# Questions at a Helical Surface: A Nanobody Meets a CoA-Binding Protein

Q: What is the target?

A: It is a CoA-binding protein from a Gammaproteobacteria bacterium, and the sequence shown may be one domain of it. The binder is a nanobody, a single antibody domain of 120 residues. Each chain is numbered sequentially from its first residue, so the nanobody numbers need not match standard antibody schemes.

Target sequence: MALSVAIIGASHKAQRYAYKAQVMLMDYKHTVFPVSGNGREILGVEGYNSIKQITHPVDTVTFYLNAGLHENIKQDVLSIKPRRIIFNPGTESTKLEQFYQQHGIETLEACTLVMLRTDQFE

Starting nanobody sequence: DVQLVESGGGLVQPGGSLRLSCAASGDTSGIFFTGWYRQAPGKQRELVATITRRGLTYYADSVKGRFTISRDNAKNTVYLQMNSLRPEDTAVYYCNAFVIDRRGTPGDYWGQGTLVTVSS

Here is the predicted structure of the unmutated complex.
């Protein structure tokens, strides 16, 4: 089943795990919304410089952004009301997870690439 | 583990063509995408082209329309057809495979590189 996925901390740099995640999500036929500081197009997909700019429903938000920077945008993330948020390795925060869980949003500490590899993403 | 062996580099005149090959061996079942990178003297390594497991292709803007990445699954080999070569394409070309192994561990594997020189 195809999901709509916002990638926070998206990158055009092929060595970054956010880039690799975008390649795999697209290869698995998911719709992606890459969000980065400059909002640039990545892998031929329109980019956004704020999650609030996404006018389509978002099922999953996957984070490749450290917890300190994430704290600055947590209200924006909450406002788009995703079903779930994935904290990739190195982005974990108990405080942020509790914040989202208190608003009924599922949180996962997981590697998006591994979830796709093991058919656990959908 | 995955082993990657590049071939096909050499000296070519501007406007010429070369075809690079990247033969993969070992546990290739975990490869999710394969790409070509290049590194010119004094520059950072840059992505040239990628082909995914399902056959989607992505190209750097500097090579679009001139380079084509393709794959022969029977030979576990990925190719880079380079046409209309320019002096600025001169670099060592590296094959890369992105792998997630059976334990779920992600990793990049690299070949040793093959030199492409575009010069009169």

Q: What does the site look like?

A: It is mostly helical. One stretch runs from Tyr17 to Tyr28 and another from Leu113 to Thr118, with Ala14 and Leu43 contributing from loops. Greasy residues such as Val23, Met24, Met26 and Leu113 sit among charged ones: Lys20 and Arg117 are positive, Asp27 negative. The starting nanobody lays Phe32, Phe33, Tyr58, Phe98 and Ile100 on the greasy parts, holds Asp27 through Thr52 and Arg54, and pairs Asp108 with Lys20.

Q: How should the rounds be read?

A: Each round tests one or more edits on the working design, and they are carried forward only if computed binding goes up. Structures and outcomes alike come from a structure prediction model, not from the lab.

## 1. F32W and L56E

Q: What happens when F32W enlarges an aromatic residue in CDR1 while L56E puts a charge into CDR2?

A: In the starting design, the binder's Phe32 packs against the target's Met24 and Arg117, and its Leu56 lightly brushes Met26 and Asp27. With both edits, computed binding goes down sharply, and the working design stays as it is. The model places neither new side chain with confidence, so the contacts explain little. One plausible factor is that Glu56 brings a negative charge near the target's negative Asp27.

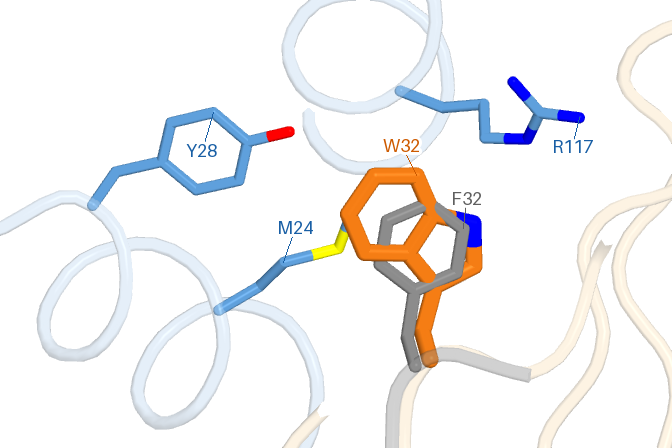
Close-up of F32W, with the old side chain gray, the new one orange and the target's Met24, Tyr28 and Arg117 blue. Only one of the repeated predictions is pictured each time, with dashes for its possible hydrogen bonds; only those that persist from model to model count as bonds in the text.

## 2. F33Y and D101Y

Q: Can F33Y, which adds a hydroxyl in CDR1, work alongside D101Y in CDR3?

A: The binder's Phe33 packs on the target's Lys20, Val23 and Met24, while Asp101 just grazes Arg117. The pair is strongly disfavored by the calculation and is dropped. Tyr33 gains a hydrogen bond to Lys20 but keeps packing only on Val23, and Tyr101 finds no steady partner. Elsewhere, Arg54 loses its backbone hydrogen bond to Asp27 and Pro106 its packing on Tyr17. Probably one new polar contact does not repay the lost packing, though the two edits cannot be separated.

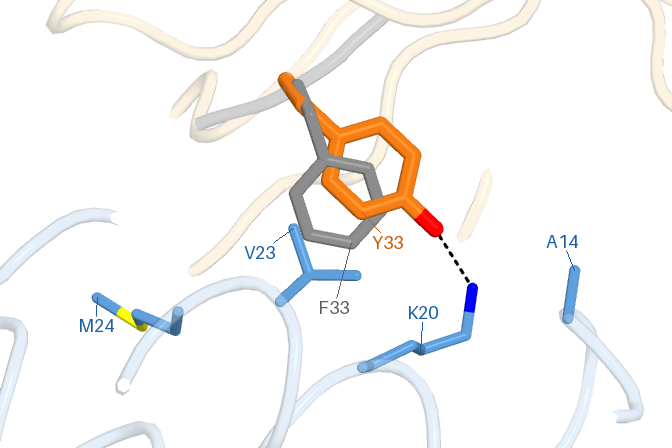
Close-up of F33Y, showing the target's Ala14, Lys20, Val23 and Met24.

## 3. S29D and T52N

Q: What do two polar edits do, S29D in CDR1 and T52N in CDR2?

A: The binder's Ser29 has no steady contact with the target, whereas Thr52 both hydrogen-bonds to and packs on Asp27. This version is predicted to bind more tightly, so both edits join the working design. Asp29 now lightly touches Arg117, and Asn52 keeps the hydrogen bond to Asp27. The whole pose shifts: Arg54 gains a salt bridge with Asp27, while Asp108 loses its own with Lys20. Opposite charges at Asp29 and Arg117 may help, but the shift makes any single cause uncertain.

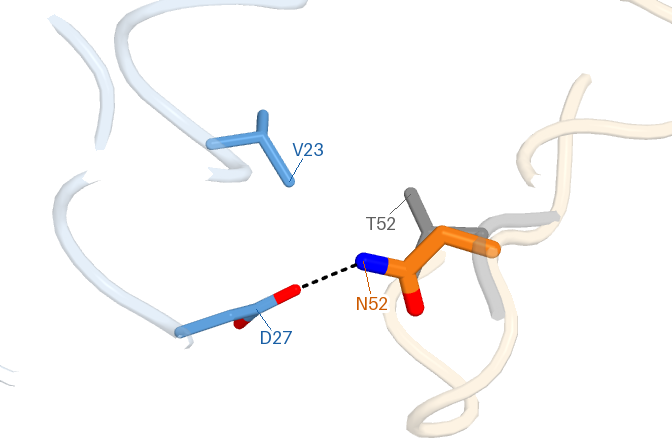
Close-up of T52N, with the old binder laid onto the new pose and the target's Val23 and Asp27 drawn.

## 4. P106L

Q: Does CDR3 gain from P106L, a flexible greasy side chain in place of a rigid one?

A: In the working design, the binder's Pro106 packs on the target's Tyr17, Cys111 and Val114, and its backbone hydrogen-bonds to Tyr17. The edit is disfavored by the calculation and is not kept. Leu106 packs on Leu113 and Val114 instead, and the binder's Tyr58 picks up Tyr19. The likely cost is the lost hold on Tyr17, both the packing and the backbone hydrogen bond.

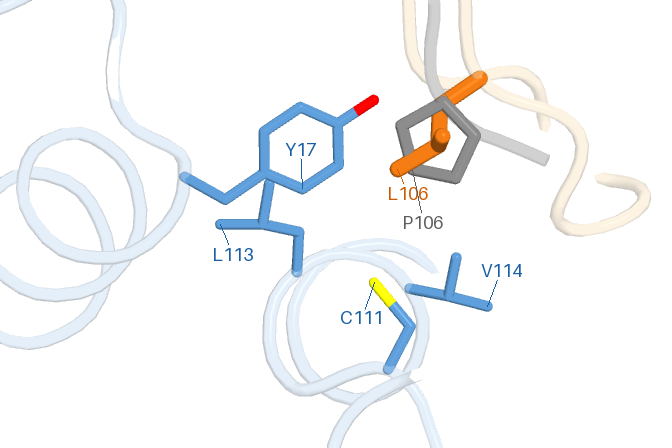
Close-up of P106L, showing the target's Tyr17, Cys111, Leu113 and Val114.

## 5. L56F and G107D

Q: What if L56F brings a ring into CDR2 and G107D a negative charge into CDR3?

A: The binder's Leu56 packs on the target's Val23, and Gly107 makes only slight contact with Tyr17. Computed binding drops a long way, leaving the working design unchanged. The model settles on no reliable position for Phe56 or Asp107, so the contacts cannot say why, or which edit does the harm.

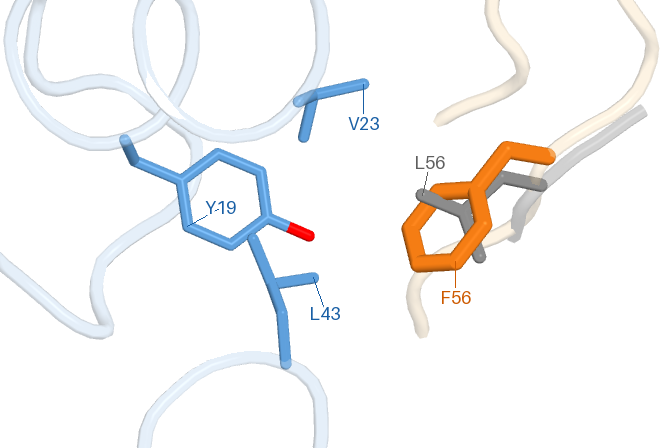
Close-up of L56F, showing the target's Tyr19, Val23 and Leu43.

## 6. F32Q, N52T and G104L

Q: How do three edits fare together: F32Q in CDR1, N52T in CDR2 and G104L in CDR3?

A: The binder's Phe32 packs on the target's Met24 and Arg117, Asn52 hydrogen-bonds to Asp27, and Gly104 barely meets Val114. The trio is favored by the calculation, and all three edits are carried forward. Gln32 keeps Met24 but leaves Arg117. Thr52 hydrogen-bonds to Asp27 and packs on it too, while Leu104 packs on Val114 and Thr118. The pose shifts again, with Arg54 regaining its backbone hydrogen bond to Asp27 and packing on Tyr28. Leu104's new greasy surface is a likely contributor, but the trio is never split.

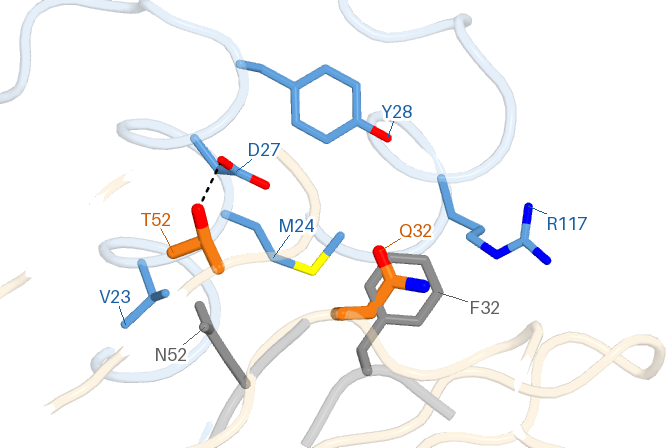
Close-up of F32Q and N52T, showing the target's Val23, Met24, Asp27, Tyr28 and Arg117.

## 7. P106L

Q: Does P106L behave the same way in the revised working design?

A: Here the binder's Pro106 packs on the target's Tyr17 alone. Computed binding stays about level, so the edit is not adopted. Leu106 still packs on Tyr17, which may be why this version costs less than the same edit did in round 4. Meanwhile Leu104 loses Val114, and the binder's Asp61 comes near the target's Glu41, a like charge.

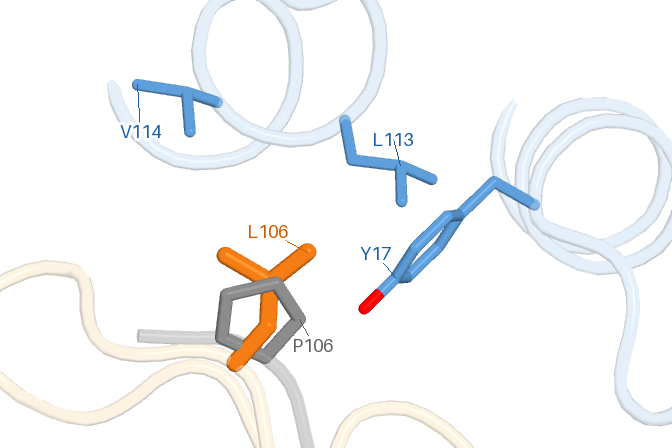
Close-up of P106L in the revised design, showing the target's Tyr17, Leu113 and Val114.

## 8. F98S and L104F

Q: What follows when F98S shrinks one CDR3 residue and L104F enlarges another?

A: The binder's Phe98 packs on the target's Lys20 and Leu113, and Leu104 on Val114 and Thr118. The combination is predicted to bind much more weakly, and it goes no further. Ser98 makes a hydrogen bond to Lys20 but gives up Leu113. Phe104 holds its neighbors and adds Arg117. The loss of greasy surface at position 98 is the likelier problem, although the edits are not tested apart.

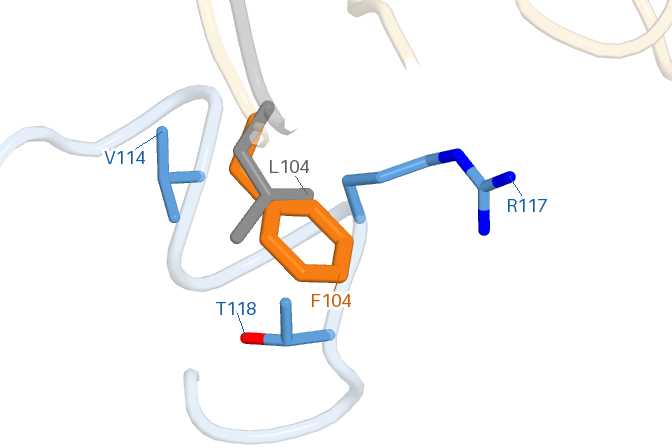
Close-up of L104F, showing the target's Val114, Arg117 and Thr118.

## 9. T52Y

Q: Can T52Y reach further from CDR2 than the small threonine does?

A: The binder's Thr52 hydrogen-bonds to the target's Asp27 and packs on it. With this single edit, computed binding falls steeply, and threonine stays. Tyr52 packs on Val23 and Asp27 but loses the hydrogen bond. Leu56 gains a backbone hydrogen bond to Asp27, yet the binder's Arg53 now lies near Arg117, another positive charge. The bulky ring probably disturbs a spot that suits a small polar residue.

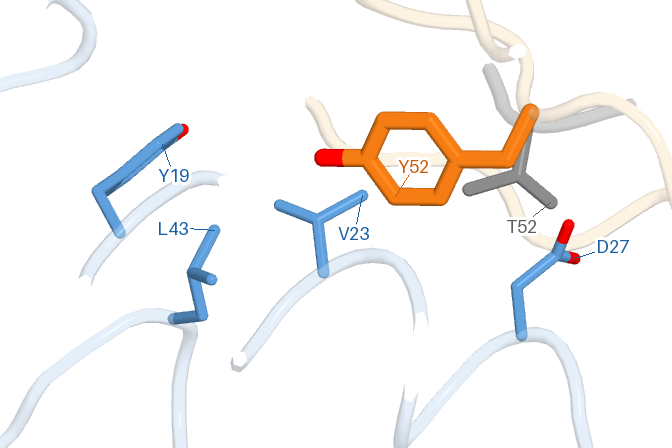
Close-up of T52Y, showing the target's Tyr19, Val23, Asp27 and Leu43.

## 10. Y58F

Q: What does Y58F change, given that it only removes a hydroxyl?

A: The binder's Tyr58 packs on the target's Leu43. The edit is favored by the calculation and enters the working design. Phe58 keeps Leu43 and adds Met26. A ring without a polar group probably suits these two greasy neighbors better, and because the edit stands alone, the predicted gain is its own.

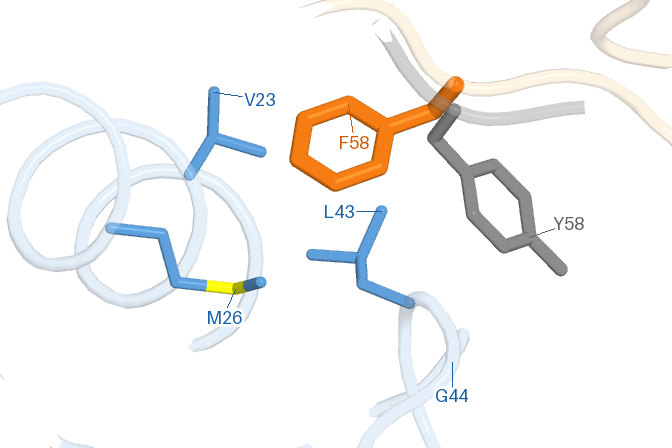
Close-up of Y58F, showing the target's Val23, Met26, Leu43 and Gly44.

## 11. D29N and T52S

Q: How much do two subtle edits matter, D29N and T52S?

A: The binder's Asp29 lightly touches the target's Arg117, while Thr52 hydrogen-bonds to and packs on Asp27. Together the edits are predicted to bind more weakly, and neither is kept. Asn29 and Ser52 retain those same contacts. The visible loss is elsewhere, where the binder's Phe33 no longer packs on Met24. That may account for the drop, but which edit causes it stays open.

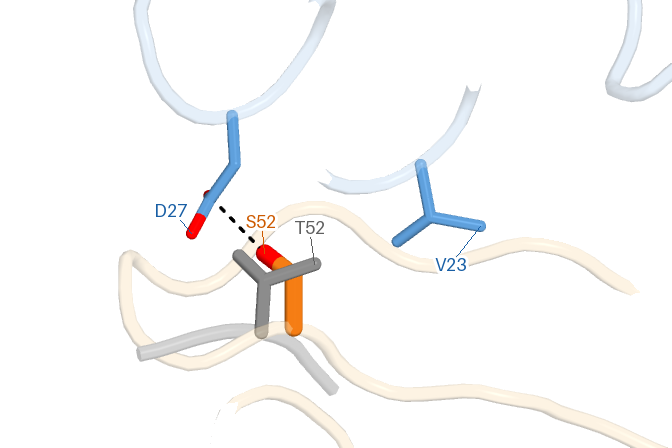
Close-up of T52S, showing the target's Val23 and Asp27.

## 12. D29A, F33L and D108E

Q: What do D29A, F33L and D108E do as a set?

A: The binder's Asp29 grazes the target's Arg117, Phe33 packs on Lys20, Val23 and Met24, and Asp108 forms a salt bridge with Lys20. Computed binding goes down, and the set is dropped. Ala29 has no steady contact and Leu33 keeps only Val23, whereas Glu108 preserves the salt bridge and also packs on Lys20. The smaller, non-aromatic Leu33 is a reasonable suspect, though not an isolated one.

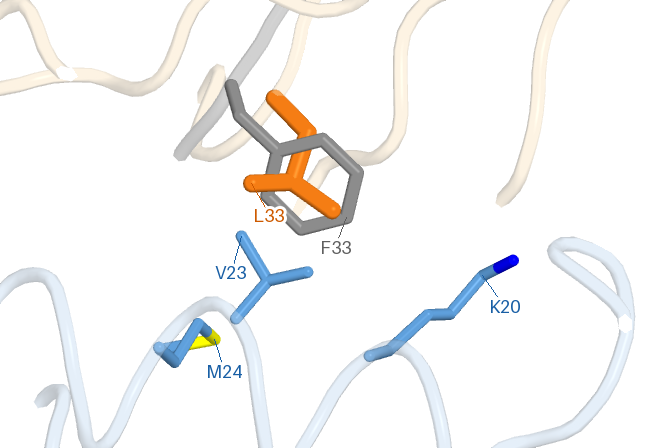
Close-up of F33L, showing the target's Lys20, Val23 and Met24.

## 13. D29N, L56I and F98Y

Q: Do three near-neighbor swaps, D29N, L56I and F98Y, leave binding intact?

A: The binder's Asp29 touches the target's Arg117 slightly, Leu56 packs on Met26, and Phe98 covers Tyr17, Lys20 and Leu113. The trio is disfavored by the calculation, so the working design stands. Asn29 still grazes Arg117, but Ile56 moves from Met26 to Asp27. Tyr98 loses Tyr17, as does Pro106. Reduced greasy contact fits the result, without showing which edit matters most.

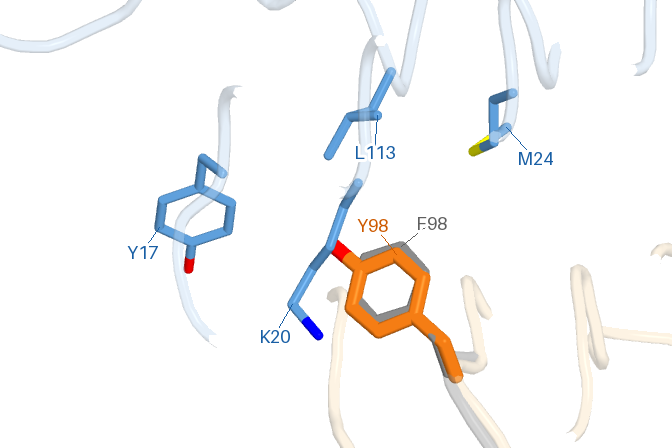
Close-up of F98Y, showing the target's Tyr17, Lys20, Met24 and Leu113.

## 14. D29I and R54G

Q: What if D29I and R54G remove two charged side chains?

A: The binder's Asp29 lightly meets the target's Arg117. Arg54 packs on Asp27 and Tyr28, and its backbone hydrogen-bonds to Asp27. Computed binding hardly moves, so the edits are not taken up. Ile29 has no steady contact, and Gly54 loses the packing but keeps the backbone hydrogen bond. That surviving bond may explain why so little changes, unless one edit offsets the other.

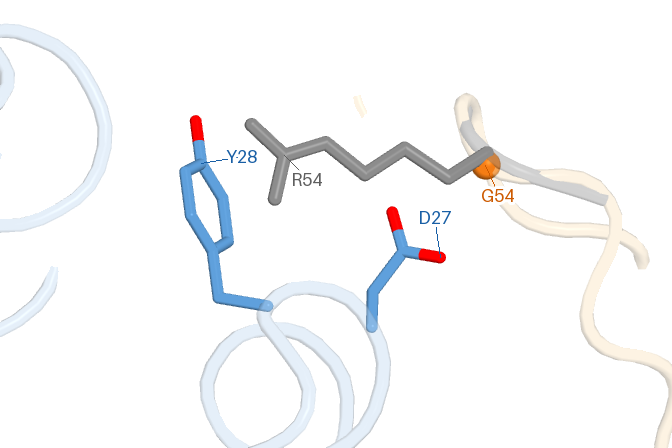
Close-up of R54G, showing the target's Asp27 and Tyr28.

## 15. G30T and L56M

Q: Do G30T and L56M add anything at the edge of the interface?

A: The binder's Gly30 just touches the target's Arg117, and Leu56 packs on Met26. The calculation sees no real difference, and the working design is retained. Thr30 finds no steady contact, while Met56 packs on Met26 as leucine does. Leucine and methionine are both greasy and similar in size, which fits the level result.

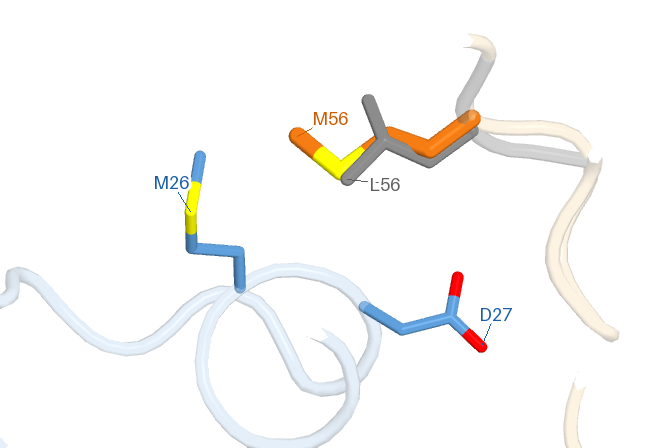
Close-up of L56M, showing the target's Met26 and Asp27.

## The design that stands

Q: Which design comes out best?

A: It is the working design from round 10, which differs from the start by S29D, F32Q, Y58F and G104L. It is predicted to bind far more tightly than the starting nanobody, and the model is confident of its interface.

Final nanobody sequence: DVQLVESGGGLVQPGGSLRLSCAASGDTDGIQFTGWYRQAPGKQRELVATITRRGLTFYADSVKGRFTISRDNAKNTVYLQMNSLRPEDTAVYYCNAFVIDRRLTPGDYWGQGTLVTVSS

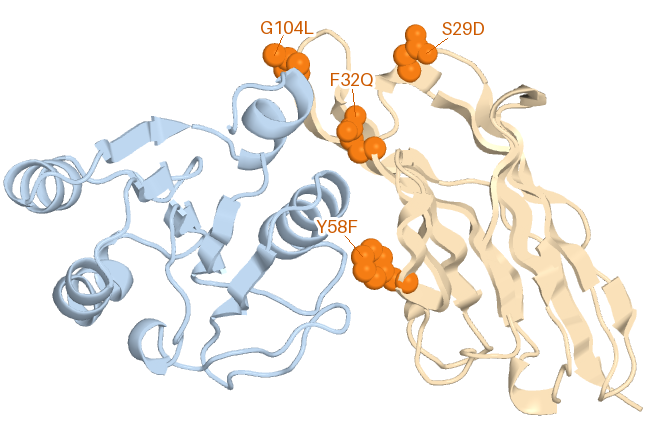
The whole final complex, target pale blue and binder pale orange, with the side chains that differ from the start as orange spheres.

## What this target wants from a binder

Q: Which positions carry the interface, and what does each need?

A: The predictions favor aromatic, greasy side chains at binder positions 33, 58 and 98. Phe58 over tyrosine is the clearest case, tested alone; replacements at 33 and 98 lose out only in combinations. Ile100, never edited, packs on Met24, Leu113 and Arg117. Leucine at 104 looks useful beside Val114 and Thr118, though it arrives with other edits.

For the target's Asp27, position 52 favors a small polar residue, with threonine in the best design, and the backbone of residue 54 adds a hydrogen bond. Asp108 supplies a negative charge for Lys20. At 56, leucine and methionine look interchangeable against Met26.

Q: What is best avoided?

A: Tyrosine at 52 is the clearest warning, since it fails alone. Glutamate or phenylalanine at 56 and serine at 98 appear only in combinations with large predicted losses, so suspicion there is shared. Leucine at 106 brings no predicted gain and costs most when contact with Tyr17 is lost. The value of Asp29 and Gln32 remains unsettled, because neither is tested alone.